# Side-chain chemistry at a minibinder interface with a HicB antitoxin

A site that mixes exposed backbone, small hydrophobic patches and acidic side chains poses a chemical problem: a binder must cover the nonpolar surface without stripping water from polar groups it cannot pair. Here that site belonged to a type II toxin-antitoxin system HicB family antitoxin from Alphaproteobacteria, and its partner was an 82-residue minibinder. All structures and binding effects described were computed, not measured.

Target sequence: MSRYVALIDGKAGAYGVVFPGLPGCTAMGTTMDEALANAAEALRDWAEATEESGTKIPAPRPLELLRRDAEVKRALAEGASLATVPLVRETGKPVKANLSIDSGVLAAMDEEARRRNLTRSAFVEMLARTMLTRVA

Starting binder sequence: MKYEEAIRELLKLIEKLSEENKDDKPFKRQKKNLRAFLKNGKYSPSPTTFRFLVDSIADFLEESGFPKSKEVVKNVREIIEE

Predicted complex (target, then binder):
């Protein structure tokens, strides 16, 4: 699973995300977690659009190489962070998955999903996208 | 703030190109993000991170074949450097 490096910067209430070397691939959110979840969606959309235009998406740049880039180093020194965001391709074909979950935990999950206006399935996918992103 | 002025100029350009092109699909996320930055007047990135953002949008516009974009991008970069 390919992981692309993103710069994230901002403060509570407004975080912006940009992927160096991926033209137009940006996102924002009001929390770090929201911004990174939106970045995962942006990366997926960007890859789809790029391939539809007939362009092969570039291979991910290694995190260590980006850490040594002069402009990235400057951004980090100014307070930005790096994250690795997996490219998760949607197939458009949902499948059923049977899960055994503690009843108290499931009730708490369903309550939080309702608060967010999400179905249980949408909440589970949101959690997965969030936990697959790693801040470096 | 100077970032707000720069973002407004970029949004104006993207909105114009979207209307002229009649196909909103390539511009949809750009408009959403730029509008969100303006709505949340608290976005205050480091200068270098903001230049990454502007350069990302500029590169996108160039690869999409919109030559009128170069003058607006130049103006936006000048706002940032002030």
């Amino acid at each position: 699973m390919s992981r692309y490096v993103a710069l994230i910067d901002g403060k509570a209430g407004a975080y912006g995300v940009v992927f160096p070397g991926l033209p137009g691939c940006t996102a924002m959110g009001t929390t770090m977690d929201e911004a990174l979840a939106n970045a995962a969606e942006a990366l997926r959309d960007w890859a789809e659009a790029t391939e539809e235009s007939g362009t092969k998406i570039p291979a991910p740049r290694p995190l260590e190489l980006l850490r040594r880039d002069a402009e990235v180093k400057r951004a980090l020194a100014e307070g930005a962070s790096l994250a690795t965001v997996p490219l998760v391709r949607e197939t458009g074909k949902p499948v059923k998955a049977n899960l055994s979950i503690d009843s108290g935990v499931l009730a708490a999950m369903d309550e939080e999903a309702r608060r967010r206006n999400l179905t249980r399935s949408a909440f589970v996918e949101m959690l997965a996208r969030t936990m697959l992103t790693r801040v470096a | 703030m100077k970032y707000e002025e720069a973002i407004r100029e970029l949004l104006k350009l993207i909105e114009k190109l979207s209307e002229e092109n009649k196909d909103d699909k390539p511009f949809k996320r750009q408009k959403k993000n730029l509008r969100a930055f303006l709505k949340n007047g608290k976005y205050s990135p480091s200068p270098t991170t903001f230049r990454f953002l502007v350069d990302s949008i500029a590169d996108f516009l160039e690869e999409s074949g919109f030559p009128k974009s170069k003058e607006v991008v130049k103006n936006v970069r000048e706002i940032i450097e002030e």

Each variant was made from, and compared with, the current lead, initially the starting design.

## N40->F/P47->H/T48->Y/F52->P

Predicted binding after N40->F/P47->H/T48->Y/F52->P was far worse than that of the current lead, and no reliable pose emerged. Binder F52 had rested against target L7, V18, P20, E71 and V72, while binder T48 and N40 had hydrogen-bonded to target E78 and G13, respectively. Proline may have disrupted helix 3, although its effect was not isolated.

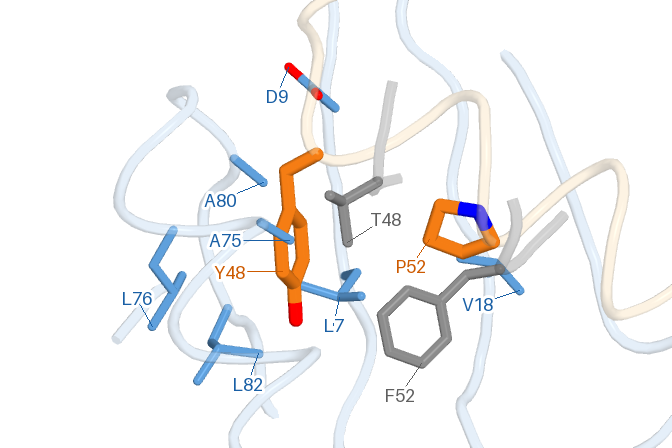
T48->Y/F52->P laid onto the earlier pose, with old side chains gray, new ones orange, and target residues including L7, V18 and A75 blue. Dashes in these pictures mark polar contacts in a single prediction; the text follows the consensus of the predictions, so the two can differ.

## S46->Y/T49->N

With S46->Y/T49->N in place, the binder was predicted to bind far worse and could not be placed reliably. Both original residues had hydrogen-bonded to target D9, and the serine also to target E78. Their short hydroxyl side chains probably met these carboxylates at distances the replacement pair could not reproduce.

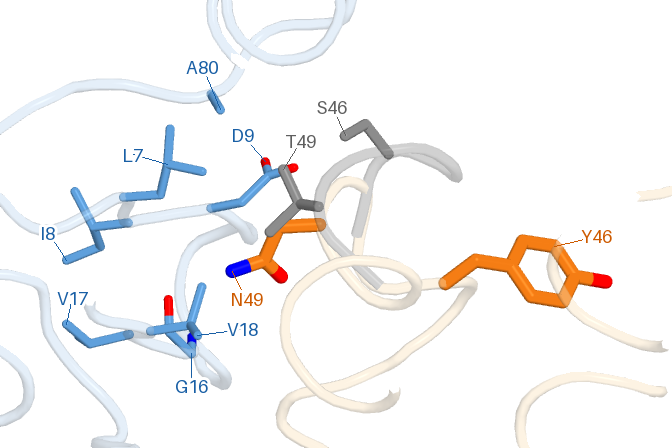
S46->Y/T49->N laid onto the earlier pose, near target L7, D9 and V18.

## R29->W/K42->L/T48->L/S56->V

The R29->W/K42->L/T48->L/S56->V variant was expected to lose much affinity and gave no dependable pose. Binder R29 had formed salt bridges with target E41 and D45, while binder T48 and S56 had hydrogen-bonded to target E78 and G24, respectively. The hydrophobic replacements presumably sacrificed polar pairing without compensation.

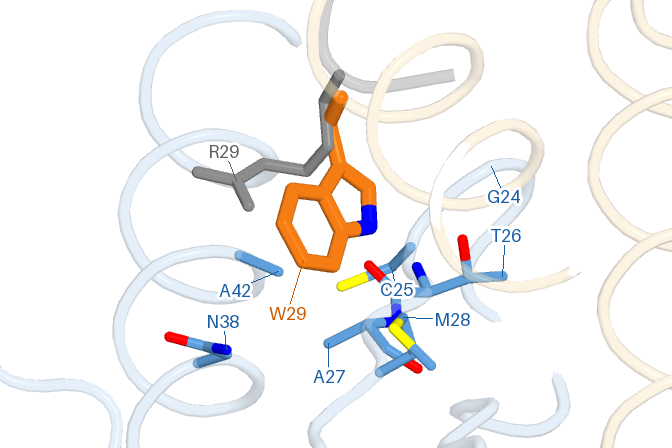
R29->W laid onto the earlier pose, near target T26, N38 and A42.

## S44->K/T49->H

Modelled binding after S44->K/T49->H was better, and this variant became the current lead. Binder T49 had engaged only target D9, whereas histidine hydrogen-bonded to the backbone of target L7 and G16 and lay against both, along with I8, D9 and V18. Binder position 44 had no lasting contact before or after, suggesting, without proving, that the polar ring's reach across the strands mattered.

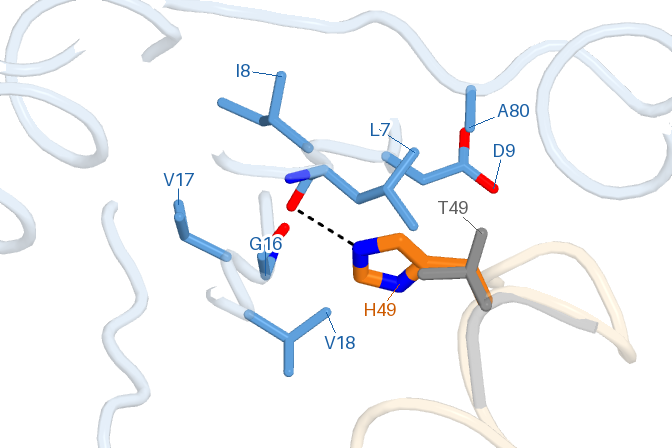
T49->H with target L7, I8, D9, G16 and V18.

## S18->I/L53->M

With S18->I/L53->M, the binder was predicted to bind about the same, and neither edit was kept. Binder position 18 stayed off the interface. Binder L53 had leaned on target T26, while methionine only grazed target V18 and T26.

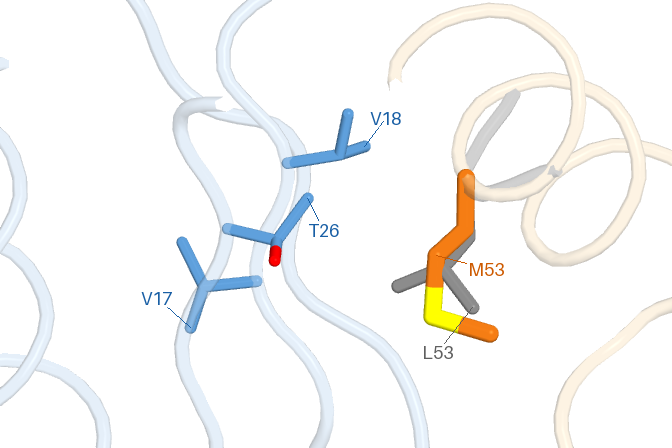
L53->M with target V17, V18 and T26.

## R29->N/Q30->L/R51->A

The R29->N/Q30->L/R51->A variant was expected to roughly keep the current lead's affinity and was not adopted. Removing the arginines cost salt bridges to target E41, D45 and E71, but also took a positive charge away from target R74. Binder L30 exchanged a hydrogen bond for nonpolar contact at target G24. Losses and gains may have cancelled.

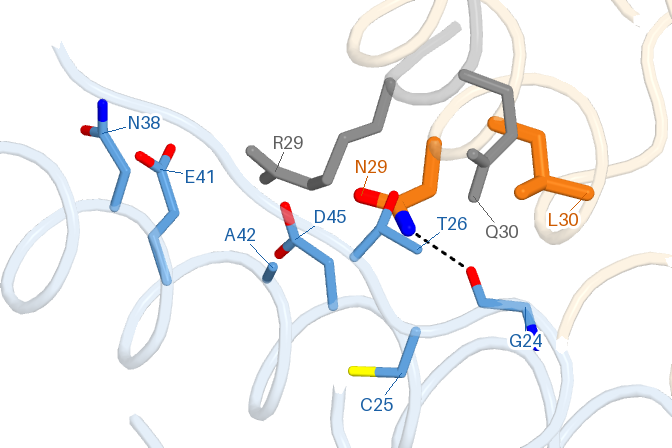
R29->N/Q30->L with target G24, T26, E41 and D45.

## Q30->L/N33->D/A36->F/T48->S

Computed binding after Q30->L/N33->D/A36->F/T48->S was better, and all four edits were carried forward. Binder F36 extended alanine's contact with target M28 to A14, G29 and T30, a surface plausibly suited to a flat ring. Binder D33 kept a hydrogen bond to target T26 and added one to the backbone of target A27. Binder L30 again lay against target G24, and binder S48 preserved threonine's contacts with target R74, A75 and E78. No single edit could be credited.

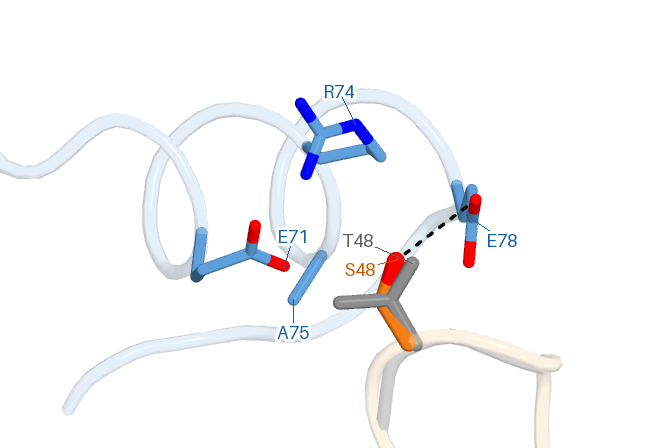
T48->S with target E71, R74, A75 and E78.

## R29->K/F37->H

With R29->K/F37->H in place, the binder was modelled as binding far worse. Lysine reached the backbone of target T26 but lacked arginine's salt bridge to target D45. Histidine still met target M28, though its polar ring may have suited methionine less well. Between the edits, binder D33 lost its hydrogen bonds to target T26 and A27, a possible indirect cost.

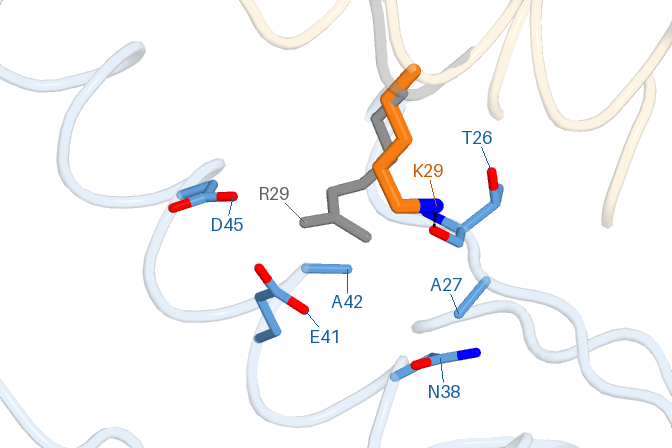
R29->K with target T26, E41, A42 and D45.

## P26->I/L30->F/S48->T

The P26->I/L30->F/S48->T variant was predicted to lose affinity heavily. Binder positions 26 and 30 kept their respective partners, target A49 and G24. The restored threonine lacked serine's backbone hydrogen bond to target E78, and bonds to target A27 and G13 disappeared elsewhere. Threonine had made that backbone bond in earlier leads, so its methyl group alone was an insufficient explanation.

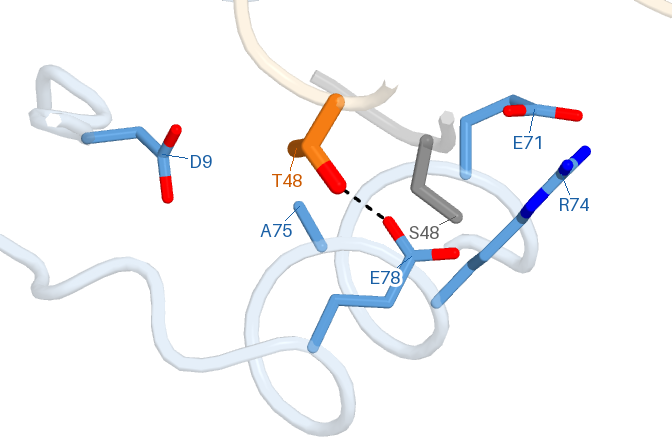
S48->T with target D9, R74, A75 and E78.

## Y43->F/P47->E/S56->E

Predicted binding after Y43->F/P47->E/S56->E was far worse than the current lead's. The contacts did not explain this well: phenylalanine retained tyrosine's partners, and the glutamates added hydrogen bonds to target E78 and G21. Placing binder E47 near acidic target E78, or partly burying binder E56 against the target loop, may have been costly.

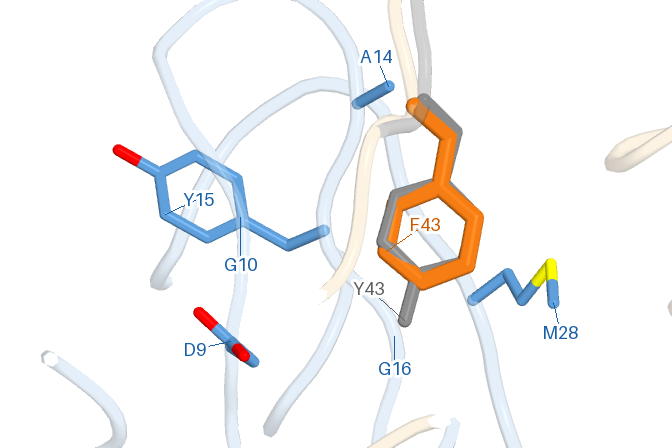
Y43->F with target D9, A14, Y15, G16 and M28.

## F37->Y/S48->N/F52->N/D59->W

With F37->Y/S48->N/F52->N/D59->W, the binder was expected to bind far worse, and its pose shifted. Binder N48 lost the hydrogen bonds to target E78, and binder N52 retained only target V18 among phenylalanine's partners. The new aromatics still met target M28 and P23. Weakened anchoring of helix 3 was a plausible cause, although binder D33 also lost its hydrogen bonds.

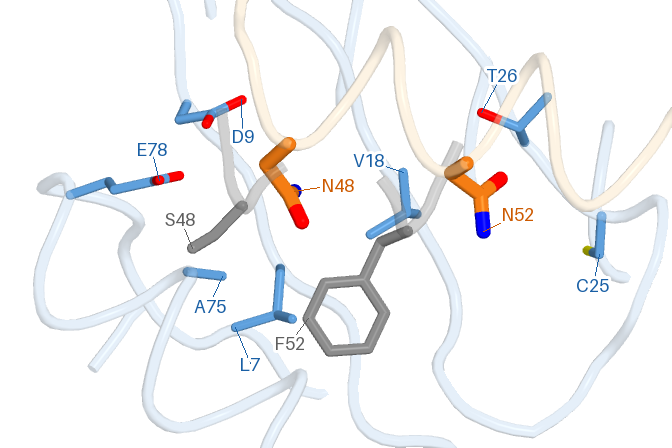
S48->N/F52->N with target L7, V18, A75 and E78.

## D33->N/F36->M/L53->M/A58->V

The D33->N/F36->M/L53->M/A58->V variant was computed to lose affinity. Binder N33 gave up the bond to the backbone of target A27, and binder M36 reached only target M28. Binder M53 merely brushed target V18 and T26, while binder V58 stayed clear. Thinner coverage of the target strands probably contributed.

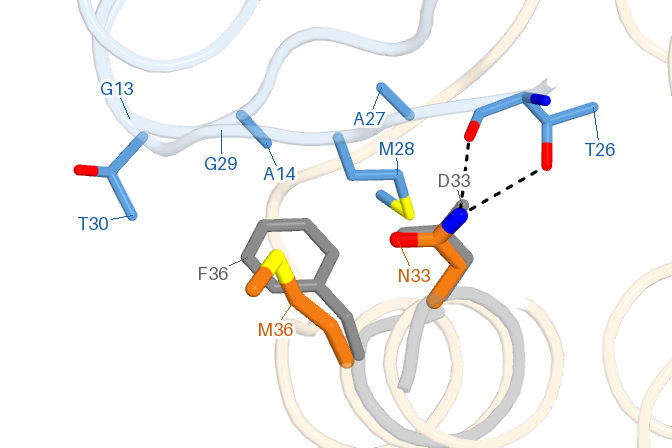
D33->N/F36->M with target A14, T26, A27, M28 and T30.

## P45->R/F52->Q/E63->F

Modelled binding after P45->R/F52->Q/E63->F was worse than the current lead's. Binder Q52 hydrogen-bonded to the backbone of target E71 but left the neighbouring hydrophobic residues, and binder F63 lost contact with target P23. A new bond from binder R45 to the backbone of target G10 apparently did not compensate.

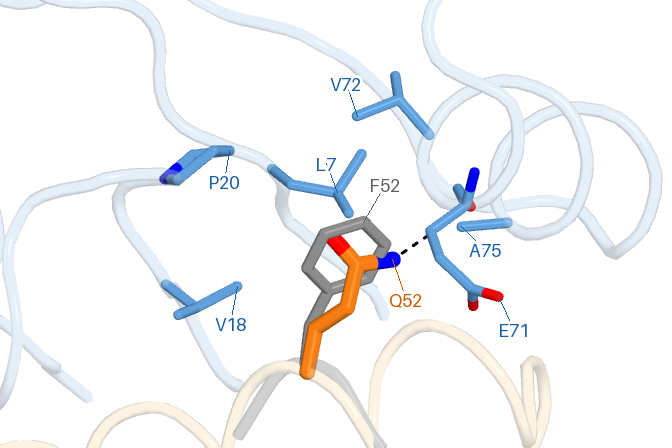
F52->Q with target L7, V18, P20, E71 and V72.

## R29->N/N40->D/F52->L

With R29->N/N40->D/F52->L in place, the binder was predicted to bind better and became the current lead. Binder N29 traded the salt bridge with target D45 for a hydrogen bond to the backbone of target T26, and binder K25 gained a salt bridge to target E52. Yet binder D40 lost the bond to target G13, and binder L52 contacted only target E71, so the contacts did not readily explain the gain.

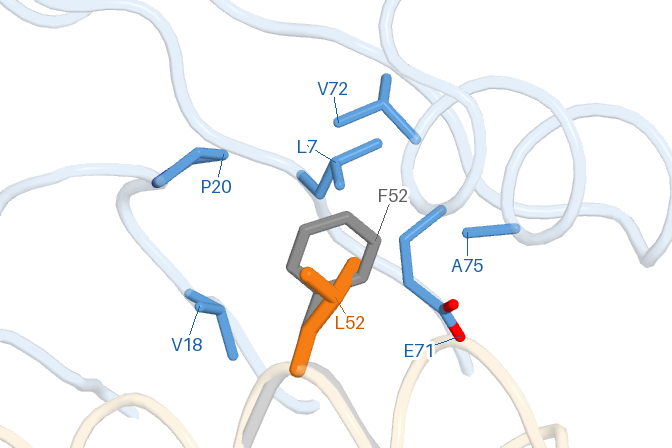
F52->L with target L7, V18, P20, E71 and V72.

## L30->S/F36->A/P45->N

The L30->S/F36->A/P45->N variant was expected to lose a great deal of affinity. Binder S30 and A36 scarcely reached target G24 and M28, respectively, and the ring's wider coverage vanished. Binder N45 met target K11, but the loss of nonpolar surface and of hydrogen bonds to target T26 and D9 probably outweighed such additions.

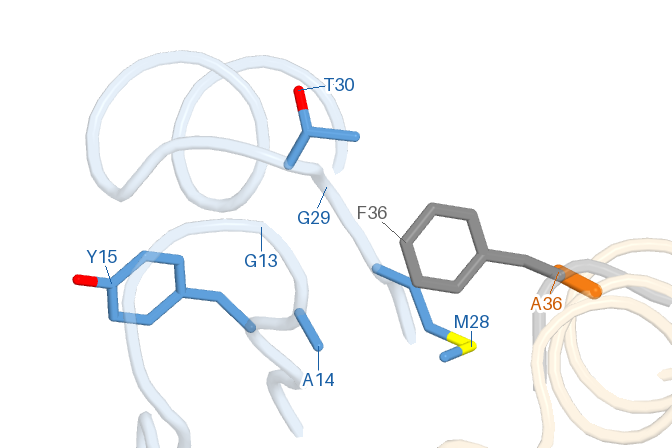
F36->A with target A14, M28, G29 and T30.

## K16->E/P45->L

Computed binding after K16->E/P45->L was worse than the current lead's. Leucine contacted target D9, Y15 and G16, where proline had only skimmed D9, but binder Y43 lost its hydrogen bond to that aspartate. Crowding a carboxylate with hydrocarbon may have been unfavourable, although the charge reversal at binder position 16, outside the interface, could also have contributed.

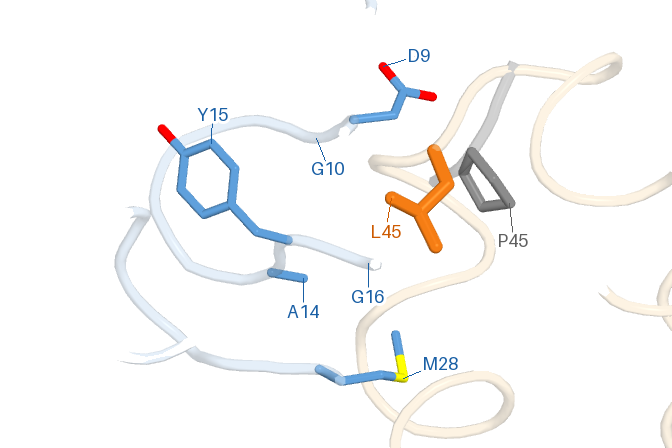
P45->L with target D9, Y15 and G16.

## P26->I/L53->M

With P26->I/L53->M, the binder was predicted to bind about as well as the current lead, which was retained. Isoleucine settled against target W46 and A49, where proline had hardly reached A49. Methionine loosened leucine's contact with target V18, T26 and M28, so the effects may have offset each other.

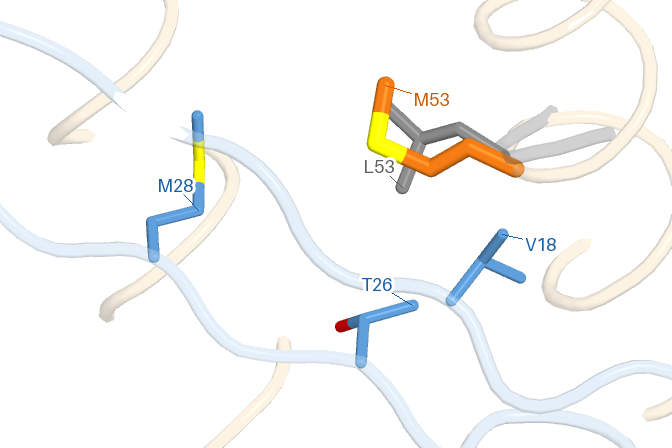
L53->M with target V18, T26 and M28.

## The resulting design and the target's preferences

The best design was the R29->N/N40->D/F52->L variant, which also inherited S44->K/T49->H and Q30->L/N33->D/A36->F/T48->S. Its predicted binding was far better than the starting design's, and its interface was modelled with confidence.

Final binder sequence: MKYEEAIRELLKLIEKLSEENKDDKPFKNLKKDLRFFLKDGKYKPSPSHFRLLVDSIADFLEESGFPKSKEVVKNVREIIEE

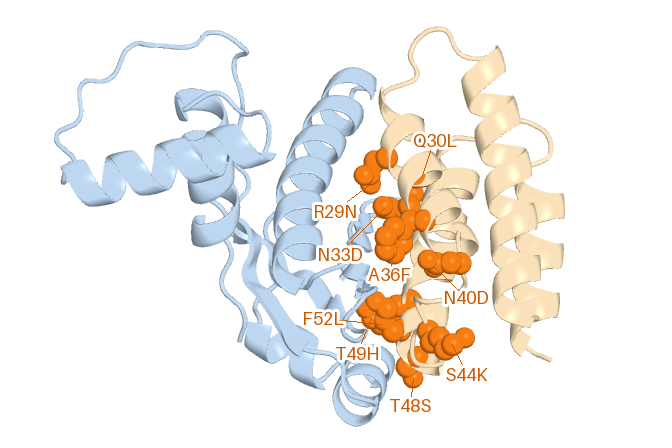
The final complex, with the target pale blue, the binder pale orange, and side chains that differ from the start as orange spheres.

Because edits always came in groups, preferences at single positions remained inferences. On binder helix 2, the predictions favoured short polar side chains, N29 and D33, bonding to the target strand around T26 and A27. They also favoured binder L30 against target G24, the rings of binder F36 and F37 around target M28, and a positive binder K25 near target E48 and E52.

In the binder's following loop and helix 3, they favoured hydroxyl-bearing Y43, S46 and S48 around target D9 and E78, with binder H49 spanning the strands. Binder position 52 fared best with leucine or phenylalanine, and position 53 tolerated leucine or methionine. A small binder S56 bonded to target G24, while binder D59, F60 and E63 covered target P23.

The predictions disfavoured variants that enlarged binder positions 46, 48 or 56, removed the ring at 36, made 37 more polar, replaced P45, or put proline or an amide at 52. Additional contacts alone did not ensure better predicted binding. The favoured combination was nonpolar cover around target M28 with compact hydrogen-bonding groups facing the target's backbone and carboxylates.